# A nanobody against a bacterial DUF952 protein, swap by swap

The nanobody covers a surface of a bacterial DUF952 domain-containing protein that runs from a helix, with an exposed tryptophan and acidic side chains, across to a largely hydrophobic strand. Every structure and binding effect described here is computed, and none has been measured.

Target sequence: MPADIRPDKTYVFHFCRQKDWENAIETGRYHGSELDQRDGFIHFSTAGQVRETAALHLEGIQDLVLLQIEADSLGDALKWEPSRGGILFPHLYGALHIDQVIAAYPLQLDEAGQHIFPDLGQ

Starting nanobody: QVQLVESGGGLVQAGGSLRLSCAASGSVVSIAIMGWYRQAPGKQRELVAAINRSGRTNYADSVKGRFTLSRDNAKNTVYLQMNSLKPEDTAVYYCNVNTRRFYWGQGTQVTVSS

A model of the two together, with the target as the first chain:
Amino acid sequence: MPADIRPDKTYVFHFCRQKDWENAIETGRYHGSELDQRDGFIHFSTAGQVRETAALHLEGIQDLVLLQIEADSLGDALKWEPSRGGILFPHLYGALHIDQVIAAYPLQLDEAGQHIFPDLGQ
Amino acid sequence: QVQLVESGGGLVQAGGSLRLSCAASGSVVSIAIMGWYRQAPGKQRELVAAINRSGRTNYADSVKGRFTLSRDNAKNTVYLQMNSLKPEDTAVYYCNVNTRRFYWGQGTQVTVSS
């Protein structure tokens, strides 16, 4: 029989503060940062977008957690919309259920003050 | 406070198997994610495998198909079955548990001889 070929999973990533993630674990849902709530959607990044996003908007922040989610678990609430540079970014219209998160990475800073990212596999 | 008890490391020949376990105890309220990271000398700590409460897993590409992660929510314990071990798998393996905070084990050495 031919081997089953599963499409490569697409992952999306979100930067949140440690305390916000701790609260989400307690309540079961994450509603986004203050910016996300003001904008009306939770901002996500692809694996290829995370480093630039951190460098432009999050430089030096020590209590960041990077959340990893399978994009298809978010369904139709995940929209790909133009943002920085006219490039499509994933936006989640709704709350994130903590059981949709498949990994959480506390991010540390290197000696130059830049975030150290794990191997994100994509 | 959460305490992590790791076991199962050691020395094994290439092609062999090891099973790591990590049990979380103490002030454990809810554990969202459990898993294993590893760090070889001179390298950054990297994710090996993670599993959430519903059993969804995330494996590093380098271990996919050889390592299997499972979780017993009642015992707050995670198990890493490592098959077809390679010298490149030699590292200190750290249990990681995300509850309200991130907790790390002390690390267990896995050494794979050629």
């Amino acid at each position: 029989m031919p081997a089953d070929i599963r499409p490569d999973k697409t992952y999306v990533f979100h930067f949140c503060r440690q305390k916000d993630w701790e609260n989400a674990i307690e309540t079961g849902r994450y509603h986004g940062s203050e910016l996300d709530q003001r904008d009306g959607f939770i901002h996500f990044s692809t694996a290829g977008q995370v480093r630039e996003t951190a460098a432009l908007h999050l430089e030096g922040i020590q209590d960041l957690v990077l959340l990893q989610i399978e994009a298809d678990s978010l369904g139709d609430a995940l929209k790909w919309e133009p943002s920085r540079g006219g490039i499509l970014f994933p936006h989640l219209y709704g709350a994130l259920h903590i059981d949709q998160v498949i990994a959480a990475y506390p991010l540390q800073l290197d000696e130059a003050g830049q975030h150290i990212f794990p191997d994100l596999g994509q | 406070q959460v305490q992590l008890v790791e076991s199962g490391g050691g020395l094994v020949q290439a092609g062999g198997s090891l099973r790591l376990s990590c049990a979380a105890s103490g002030s454990v309220v809810s554990i969202a994610i459990m898993g294993w990271y590893r760090q070889a000398p001179g390298k950054q700590r990297e994710l090996v495998a993670a599993i959430n409460r519903s059993g969804r897993t995330n494996y590093a590409d380098s271990v996919k198909g050889r390592f299997t992660l499972s979780r017993d929510n009642a015992k707050n314990t995670v198990y890493l079955q490592m098959n077809s071990l390679k010298p490149e798998d030699t590292a200190v393996y750290y249990c990681n548990v995300n509850t309200r905070r991130f907790y790390w084990g002390q690390g267990t050495q896995v050494t794979v001889s050629s």

Residues are numbered sequentially along each chain, without an antibody numbering scheme. Initially, the nanobody's CDR3 loop meets target Trp21, Glu26 and a patch around Val65 and Pro106. CDR1 touches target Ile25, Ala103 and Ala104, CDR2 lies along target Asp99 to Ile102, and the framework rests against target Tyr105. Each mutant is built from and compared with the working design, the best sequence so far.

## 1. Arg101Asn and Phe102Glu

In CDR3, binder Arg101 grazes target Gln18 and Glu22, while binder Phe102 sits against target Gln18, Val65, Ala104 and Pro106. Together the swaps are predicted to be severely damaging, and both are dropped. No reliable binding arrangement emerges. Putting a charge on a hydrophobic patch is a plausible cause, but the two swaps cannot be separated.

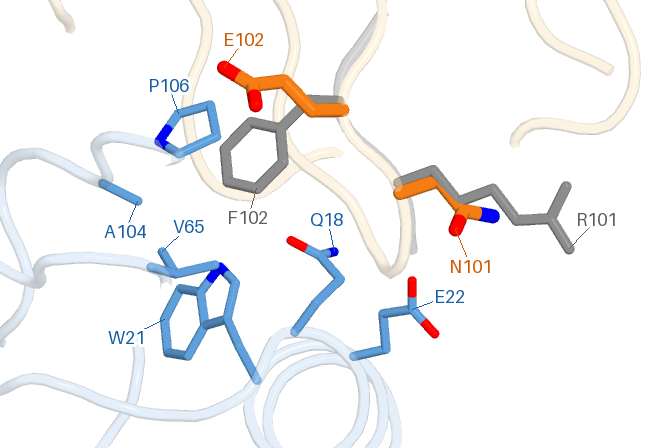
Arg101Asn and Phe102Glu laid onto the earlier design's pose near target Gln18, Glu22, Val65 and Pro106, with old side chains gray, new ones orange and target residues blue. These views use one predicted model apiece and draw its polar contacts as dashes; the description keeps to bonds found in a majority of the models.

## 2. Ser30His and Thr99Ala

Binder Ser30 in CDR1 and Thr99 in CDR3 each brush target Ile25. The mutant is a better predicted binder and becomes the working design. His30 now leans against target Glu26, while Ala99 still only brushes Ile25. Histidine's longer reach may help, though this pair alone cannot assign the credit.

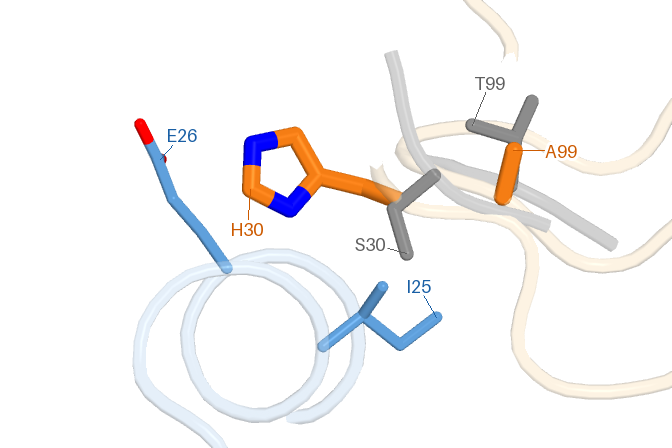
Ser30His and Thr99Ala beside target Ile25 and Glu26.

## 3. Arg53Tyr

Binder Arg53, in CDR2, lies against target Asp99 and forms a salt bridge with it. Tyrosine is predicted to be tolerated, with essentially no change, so the working design keeps arginine. Tyr53 preserves the close contact without the charge, and binder His30 trades target Glu26 for a hydrogen bond to Asp99. The salt bridge appears replaceable when another large side chain covers the spot.

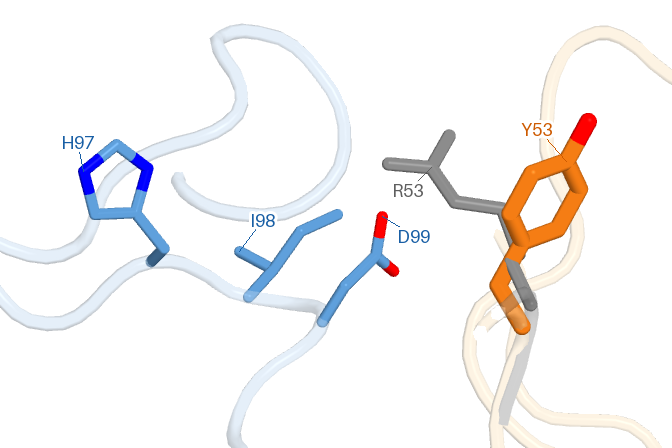
Arg53Tyr near target His97, Ile98 and Asp99.

## 4. Ile33Leu and Asn52Leu

Binder Ile33 in CDR1 rests on target Ala103, and binder Asn52 in CDR2 hydrogen-bonds to the backbone of target Asp99 and Val101. This mutant is a far poorer predicted binder and is discarded. It has no dependable modelled placement. Leucine's side chain cannot make those hydrogen bonds, which may explain the loss, although the altered shape at position 33 could also contribute.

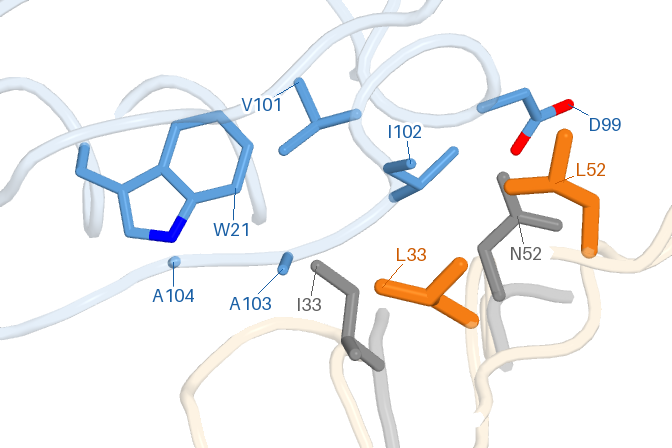
Ile33Leu and Asn52Leu with target Asp99, Val101, Ile102 and Ala103.

## 5. Asn58Asp

In CDR2, binder Asn58 hydrogen-bonds to target Gln68 and lies against target Ile102. The swap is predicted to be damaging, so asparagine stays. Asp58 keeps both contacts and adds a hydrogen bond to target Tyr11, while binder Ile33 gains contact with target Ile102. These contacts do not explain the result, but partly burying a charge may cost more than the new bond returns.

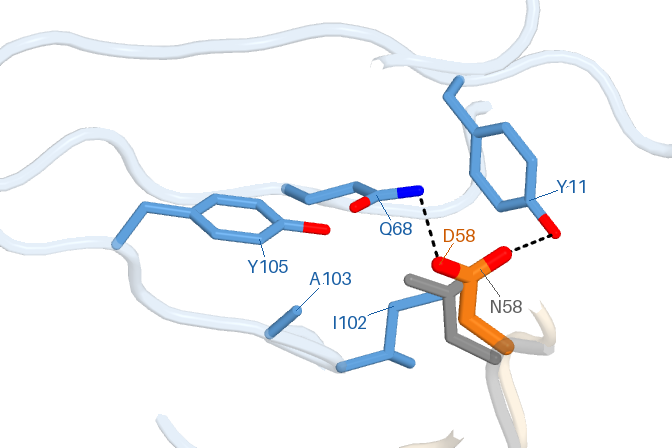
Asn58Asp among target Tyr11, Gln68, Ile102 and Tyr105.

## 6. Thr57Val

Binder Thr57, also in CDR2, makes only glancing contact with target Glu70 and Ile102. Valine gives a poorer predicted binder and is not kept. It has no consistent contact with the target. So little is lost at the interface that the cause is unclear; threonine's hydroxyl may suit the solvent or the local fold better than a methyl does.

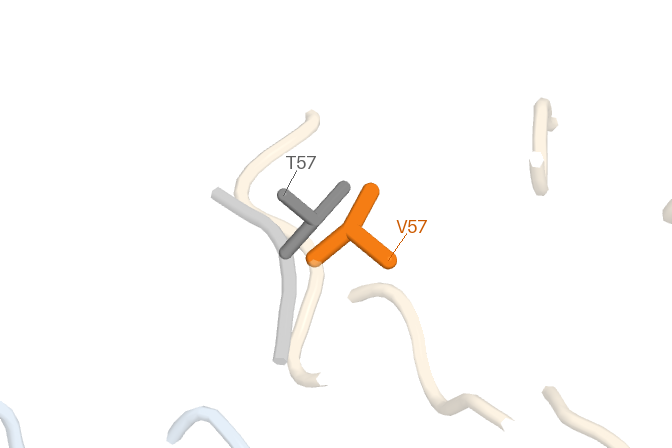
Thr57Val, with no target residue close enough to be drawn.

## 7. Ala50Ser

Binder Ala50, at the base of CDR2, just reaches target Ile102. Serine is predicted to be advantageous and joins the working design. Its hydroxyl hydrogen-bonds to the backbone of Ile102, probably satisfying a polar group on the target strand while adding very little bulk.

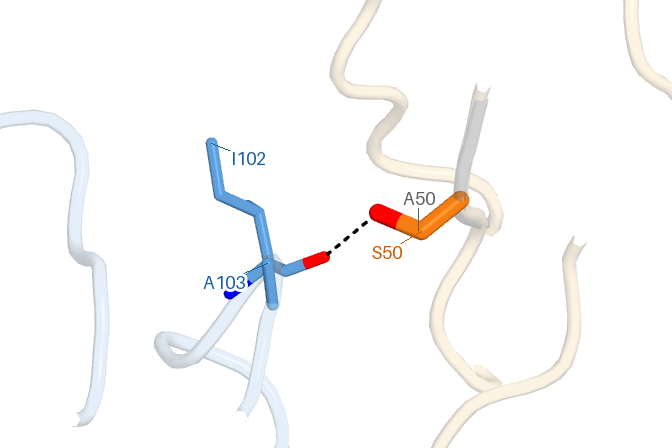
Ala50Ser beside target Ile102 and Ala103.

## 8. Asn98Ser

In CDR3, binder Asn98 hydrogen-bonds to target Trp21. With serine, the mutant is a poorer predicted binder, and the swap is dropped. Ser98 still makes the bond, and binder Phe102 gains contact with Trp21. A hydrogen bond therefore seems insufficient here, perhaps because the smaller side chain fills the space less well.

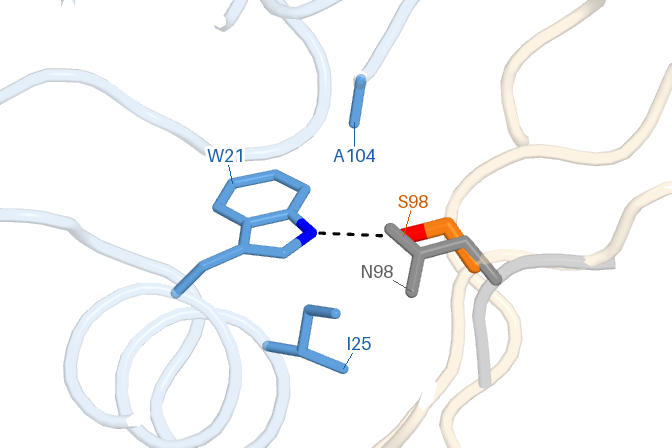
Asn98Ser near target Trp21, Ile25 and Ala104.

## 9. Asn98Asp and Phe102Leu

Binder Asn98 has its hydrogen bond to target Trp21, and binder Phe102 covers target Val65, Ala104 and Pro106. Changing both is predicted to be highly damaging, and neither swap is kept. The model cannot place this mutant with confidence. A charge beside the tryptophan, the loss of the broad aromatic ring, or both could be responsible.

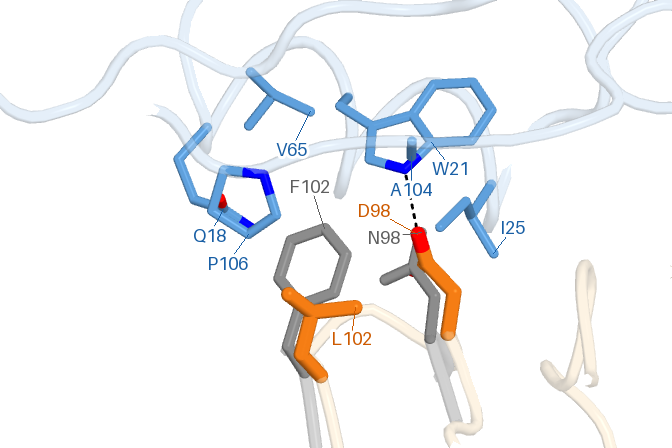
Asn98Asp and Phe102Leu with target Trp21, Val65, Ala104 and Pro106.

## 10. His30Ser

Binder His30 leans against target Glu26, and this swap restores the starting residue while leaving binder Ala99 in place. The result is a poorer predicted binder, so histidine remains. Ser30 loses Glu26 and only skims target Ile25. This isolates a contribution from histidine, probably its reach to the helix, and leaves the value of Thr99Ala unknown.

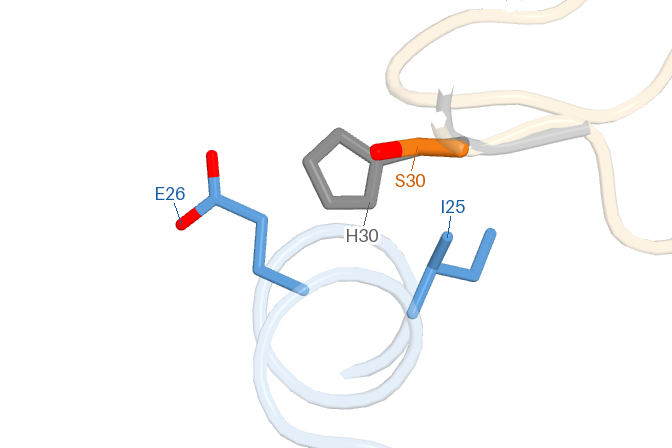
His30Ser beside target Ile25 and Glu26.

## 11. Arg53Asn

Binder Arg53 now lies against target Ile98 and Asp99, keeping its salt bridge to the latter. Asparagine is predicted to be strongly damaging and is set aside. The shorter side chain hardly reaches Asp99. Since uncharged tyrosine is tolerated in mutant 3, size and reach seem to matter more here than charge alone.

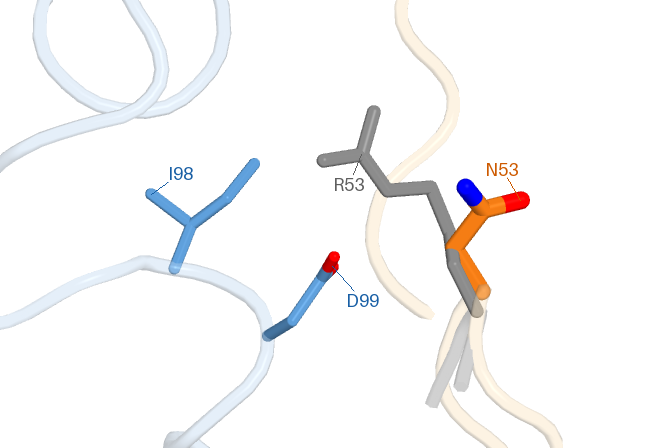
Arg53Asn near target Ile98 and Asp99.

## 12. Ser54Ala

Binder Ser54 in CDR2 is in marginal contact with target Asp99. The alanine mutant is a better predicted binder and takes over as the working design. Ala54 touches Asp99 just as lightly, so the contacts offer no explanation for the gain.

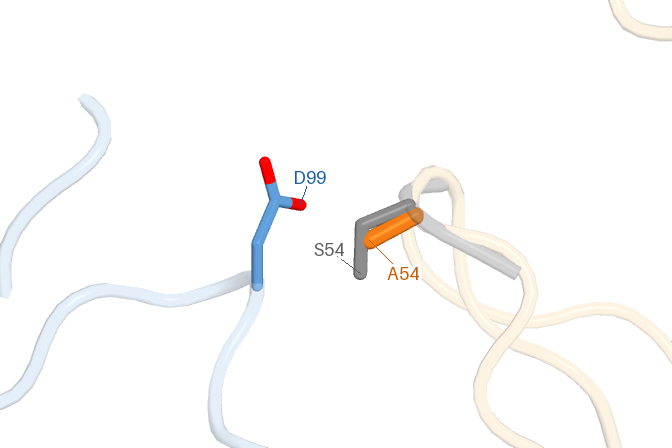
Ser54Ala beside target Asp99.

## 13. Asn98Val

Binder Asn98 still hydrogen-bonds to target Trp21. Valine is predicted to be advantageous and is carried forward. Val98 replaces the bond with nonpolar contact against Trp21, and binder Ile33 gains contact with target Val101 and Ile102. The gain comes even though binder His30, Ala32 and Asn58 lose contacts with target Glu26, Ile25 and Tyr105, respectively, and binder Glu46 approaches the like-charged target Asp119. Together with the serine result, this suggests that a snug hydrophobic fit suits the tryptophan better than a hydrogen bond.

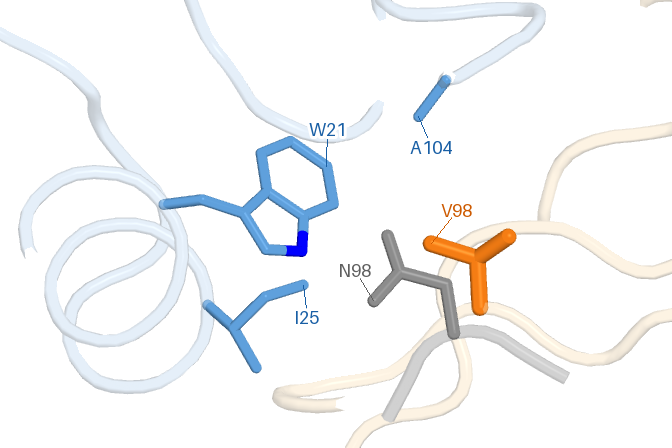
Asn98Val near target Trp21, Ile25 and Ala104.

## 14. Ala32Met and Ala99Pro

Binder Ala32 in CDR1 lightly touches target Trp21, Ile25 and Ile98, while the backbone of binder Ala99 hydrogen-bonds to Trp21. This pair makes a much poorer predicted binder and is rejected. Met32 settles against target Ile25 and Ile98, but Pro99 loses the bond and only grazes Ile25. Amid other shifts, binder His30 leaves Ile25, and binder Ile33 trades target Val101 and Ile102 for Trp21. Proline's rigid backbone or methionine's bulk could be disturbing the fit.

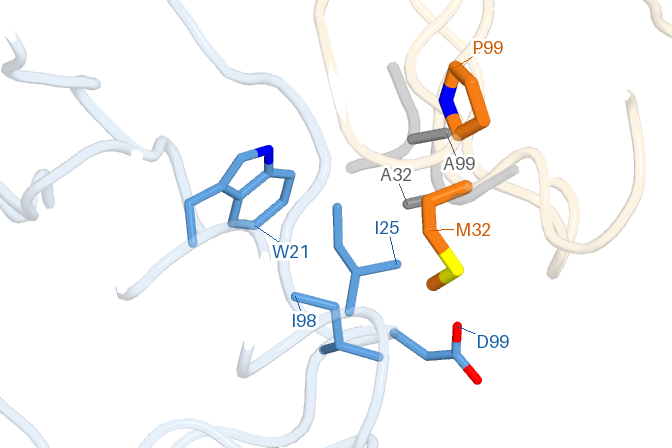
Ala32Met and Ala99Pro with target Trp21, Ile25 and Ile98.

## 15. Arg100Val

Binder Arg100 in CDR3 stretches along target Glu22, Ile25 and Glu26, forming salt bridges with the glutamates and a backbone hydrogen bond to target Gln18. Valine is predicted to be very damaging, so arginine stays. Val100 retains the backbone bond and touches Glu22 and Ile25, but loses the salt bridges and its contact with Glu26. This acidic helix face probably needs a long, positive partner.

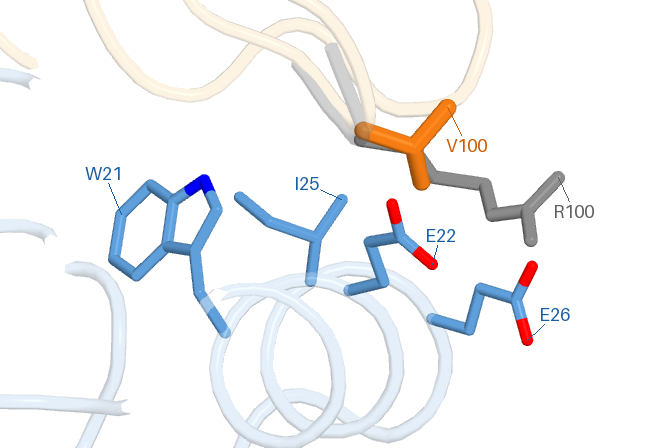
Arg100Val facing target Glu22, Ile25 and Glu26.

## 16. His30Thr and Ala99Pro

Binder His30 now rests on target Ile25, and binder Ala99 has its backbone bond to target Trp21. The mutant is a far poorer predicted binder and is not adopted. Thr30 makes no lasting contact, Pro99 again loses the bond, and binder Arg100 loses its backbone bond to target Gln18. Proline lacks a backbone NH and appears in mutant 14 too, making it a suspect, but shortening residue 30 is also costly in mutant 10.

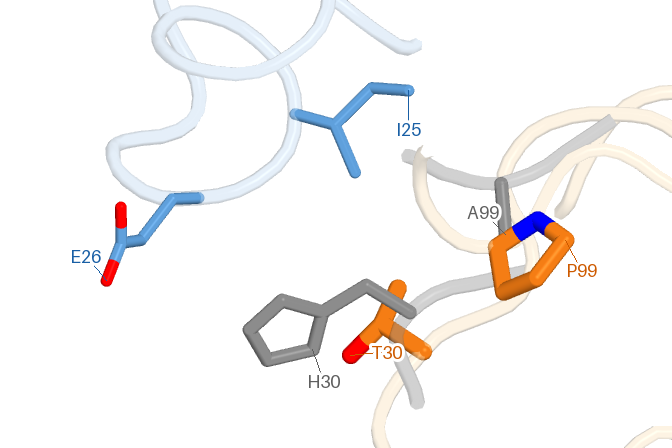
His30Thr and Ala99Pro beside target Ile25 and Glu26.

## 17. Phe102Ser

The ring of binder Phe102 lies over target Val65, Ala104 and Pro106. On its own, this swap is predicted to be severely damaging, and phenylalanine is retained. Ser102 only skims Pro106. Binder Tyr37 also loses target Tyr105, while binder Arg56 and Thr57 shift toward target Ser73 and Lys9. The ring likely anchors the nanobody on this hydrophobic patch, consistent with mutants 1 and 9.

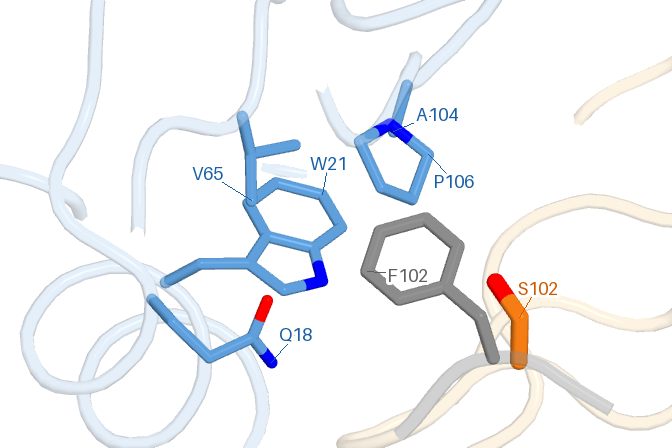
Phe102Ser near target Val65, Ala104 and Pro106.

## 18. Ile33Phe

Binder Ile33 nestles against target Val101, Ile102 and Ala103. Phenylalanine yields a much poorer predicted binder, so isoleucine stays. Phe33 keeps those contacts and adds target Trp21 and Ala104, yet touching more does not mean fitting better. The ring may crowd a space shaped for isoleucine, though the contacts alone do not show this.

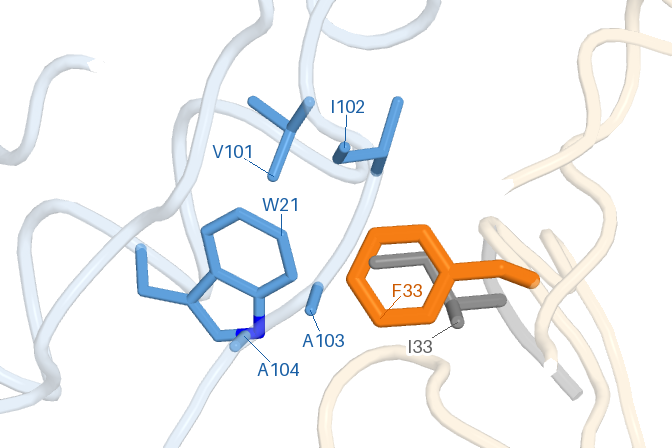
Ile33Phe among target Trp21, Val101, Ile102, Ala103 and Ala104.

## What this target wants from a binder

The best design is mutant 13, which carries Ser30His, Ala50Ser, Ser54Ala, Asn98Val and Thr99Ala. It is a far better predicted binder than the starting nanobody, and its interface is modelled with confidence.

Final nanobody: QVQLVESGGGLVQAGGSLRLSCAASGSVVHIAIMGWYRQAPGKQRELVASINRAGRTNYADSVKGRFTLSRDNAKNTVYLQMNSLKPEDTAVYYCNVVARRFYWGQGTQVTVSS

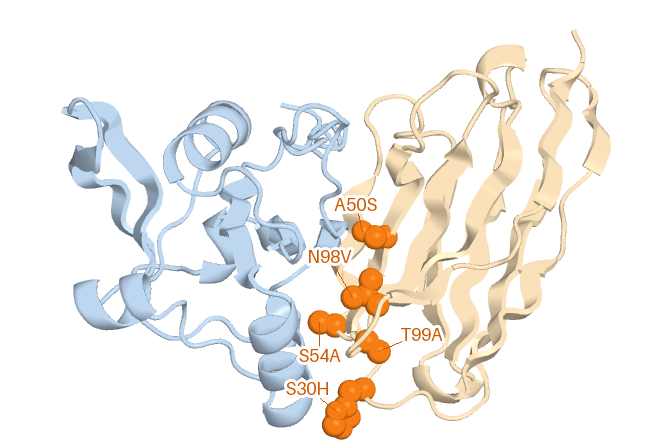
The whole final complex, with the target pale blue, the binder pale orange and side chains that differ from the start as orange spheres.

The predictions favor well-fitted hydrophobic side chains at the core: binder Phe102 over target Val65, Ala104 and Pro106, binder Val98 against target Trp21, and binder Ile33 on target Val101 to Ala103. Around this core they favor reach, with binder Arg100 pairing with target Glu22 and Glu26, binder His30 meeting the same helix, and arginine or tyrosine at binder position 53 covering target Asp99.

Along the target strand, the predictions favor neutral hydrogen-bonding groups: binder Ser50 to the Ile102 backbone, Asn58 to Gln68, and probably Asn52 to the Asp99 and Val101 backbone. Binder Ala54 and Thr57 are preferred for less clear reasons. Binder Tyr37 and Leu47 rest on target Tyr105, but neither is tested.

The predictions argue against shortening binder residues 30, 53, 100 or 102, and against phenylalanine at 33, aspartate at 58 or serine at 98. Proline at binder position 99, seen only alongside other swaps, also looks best avoided.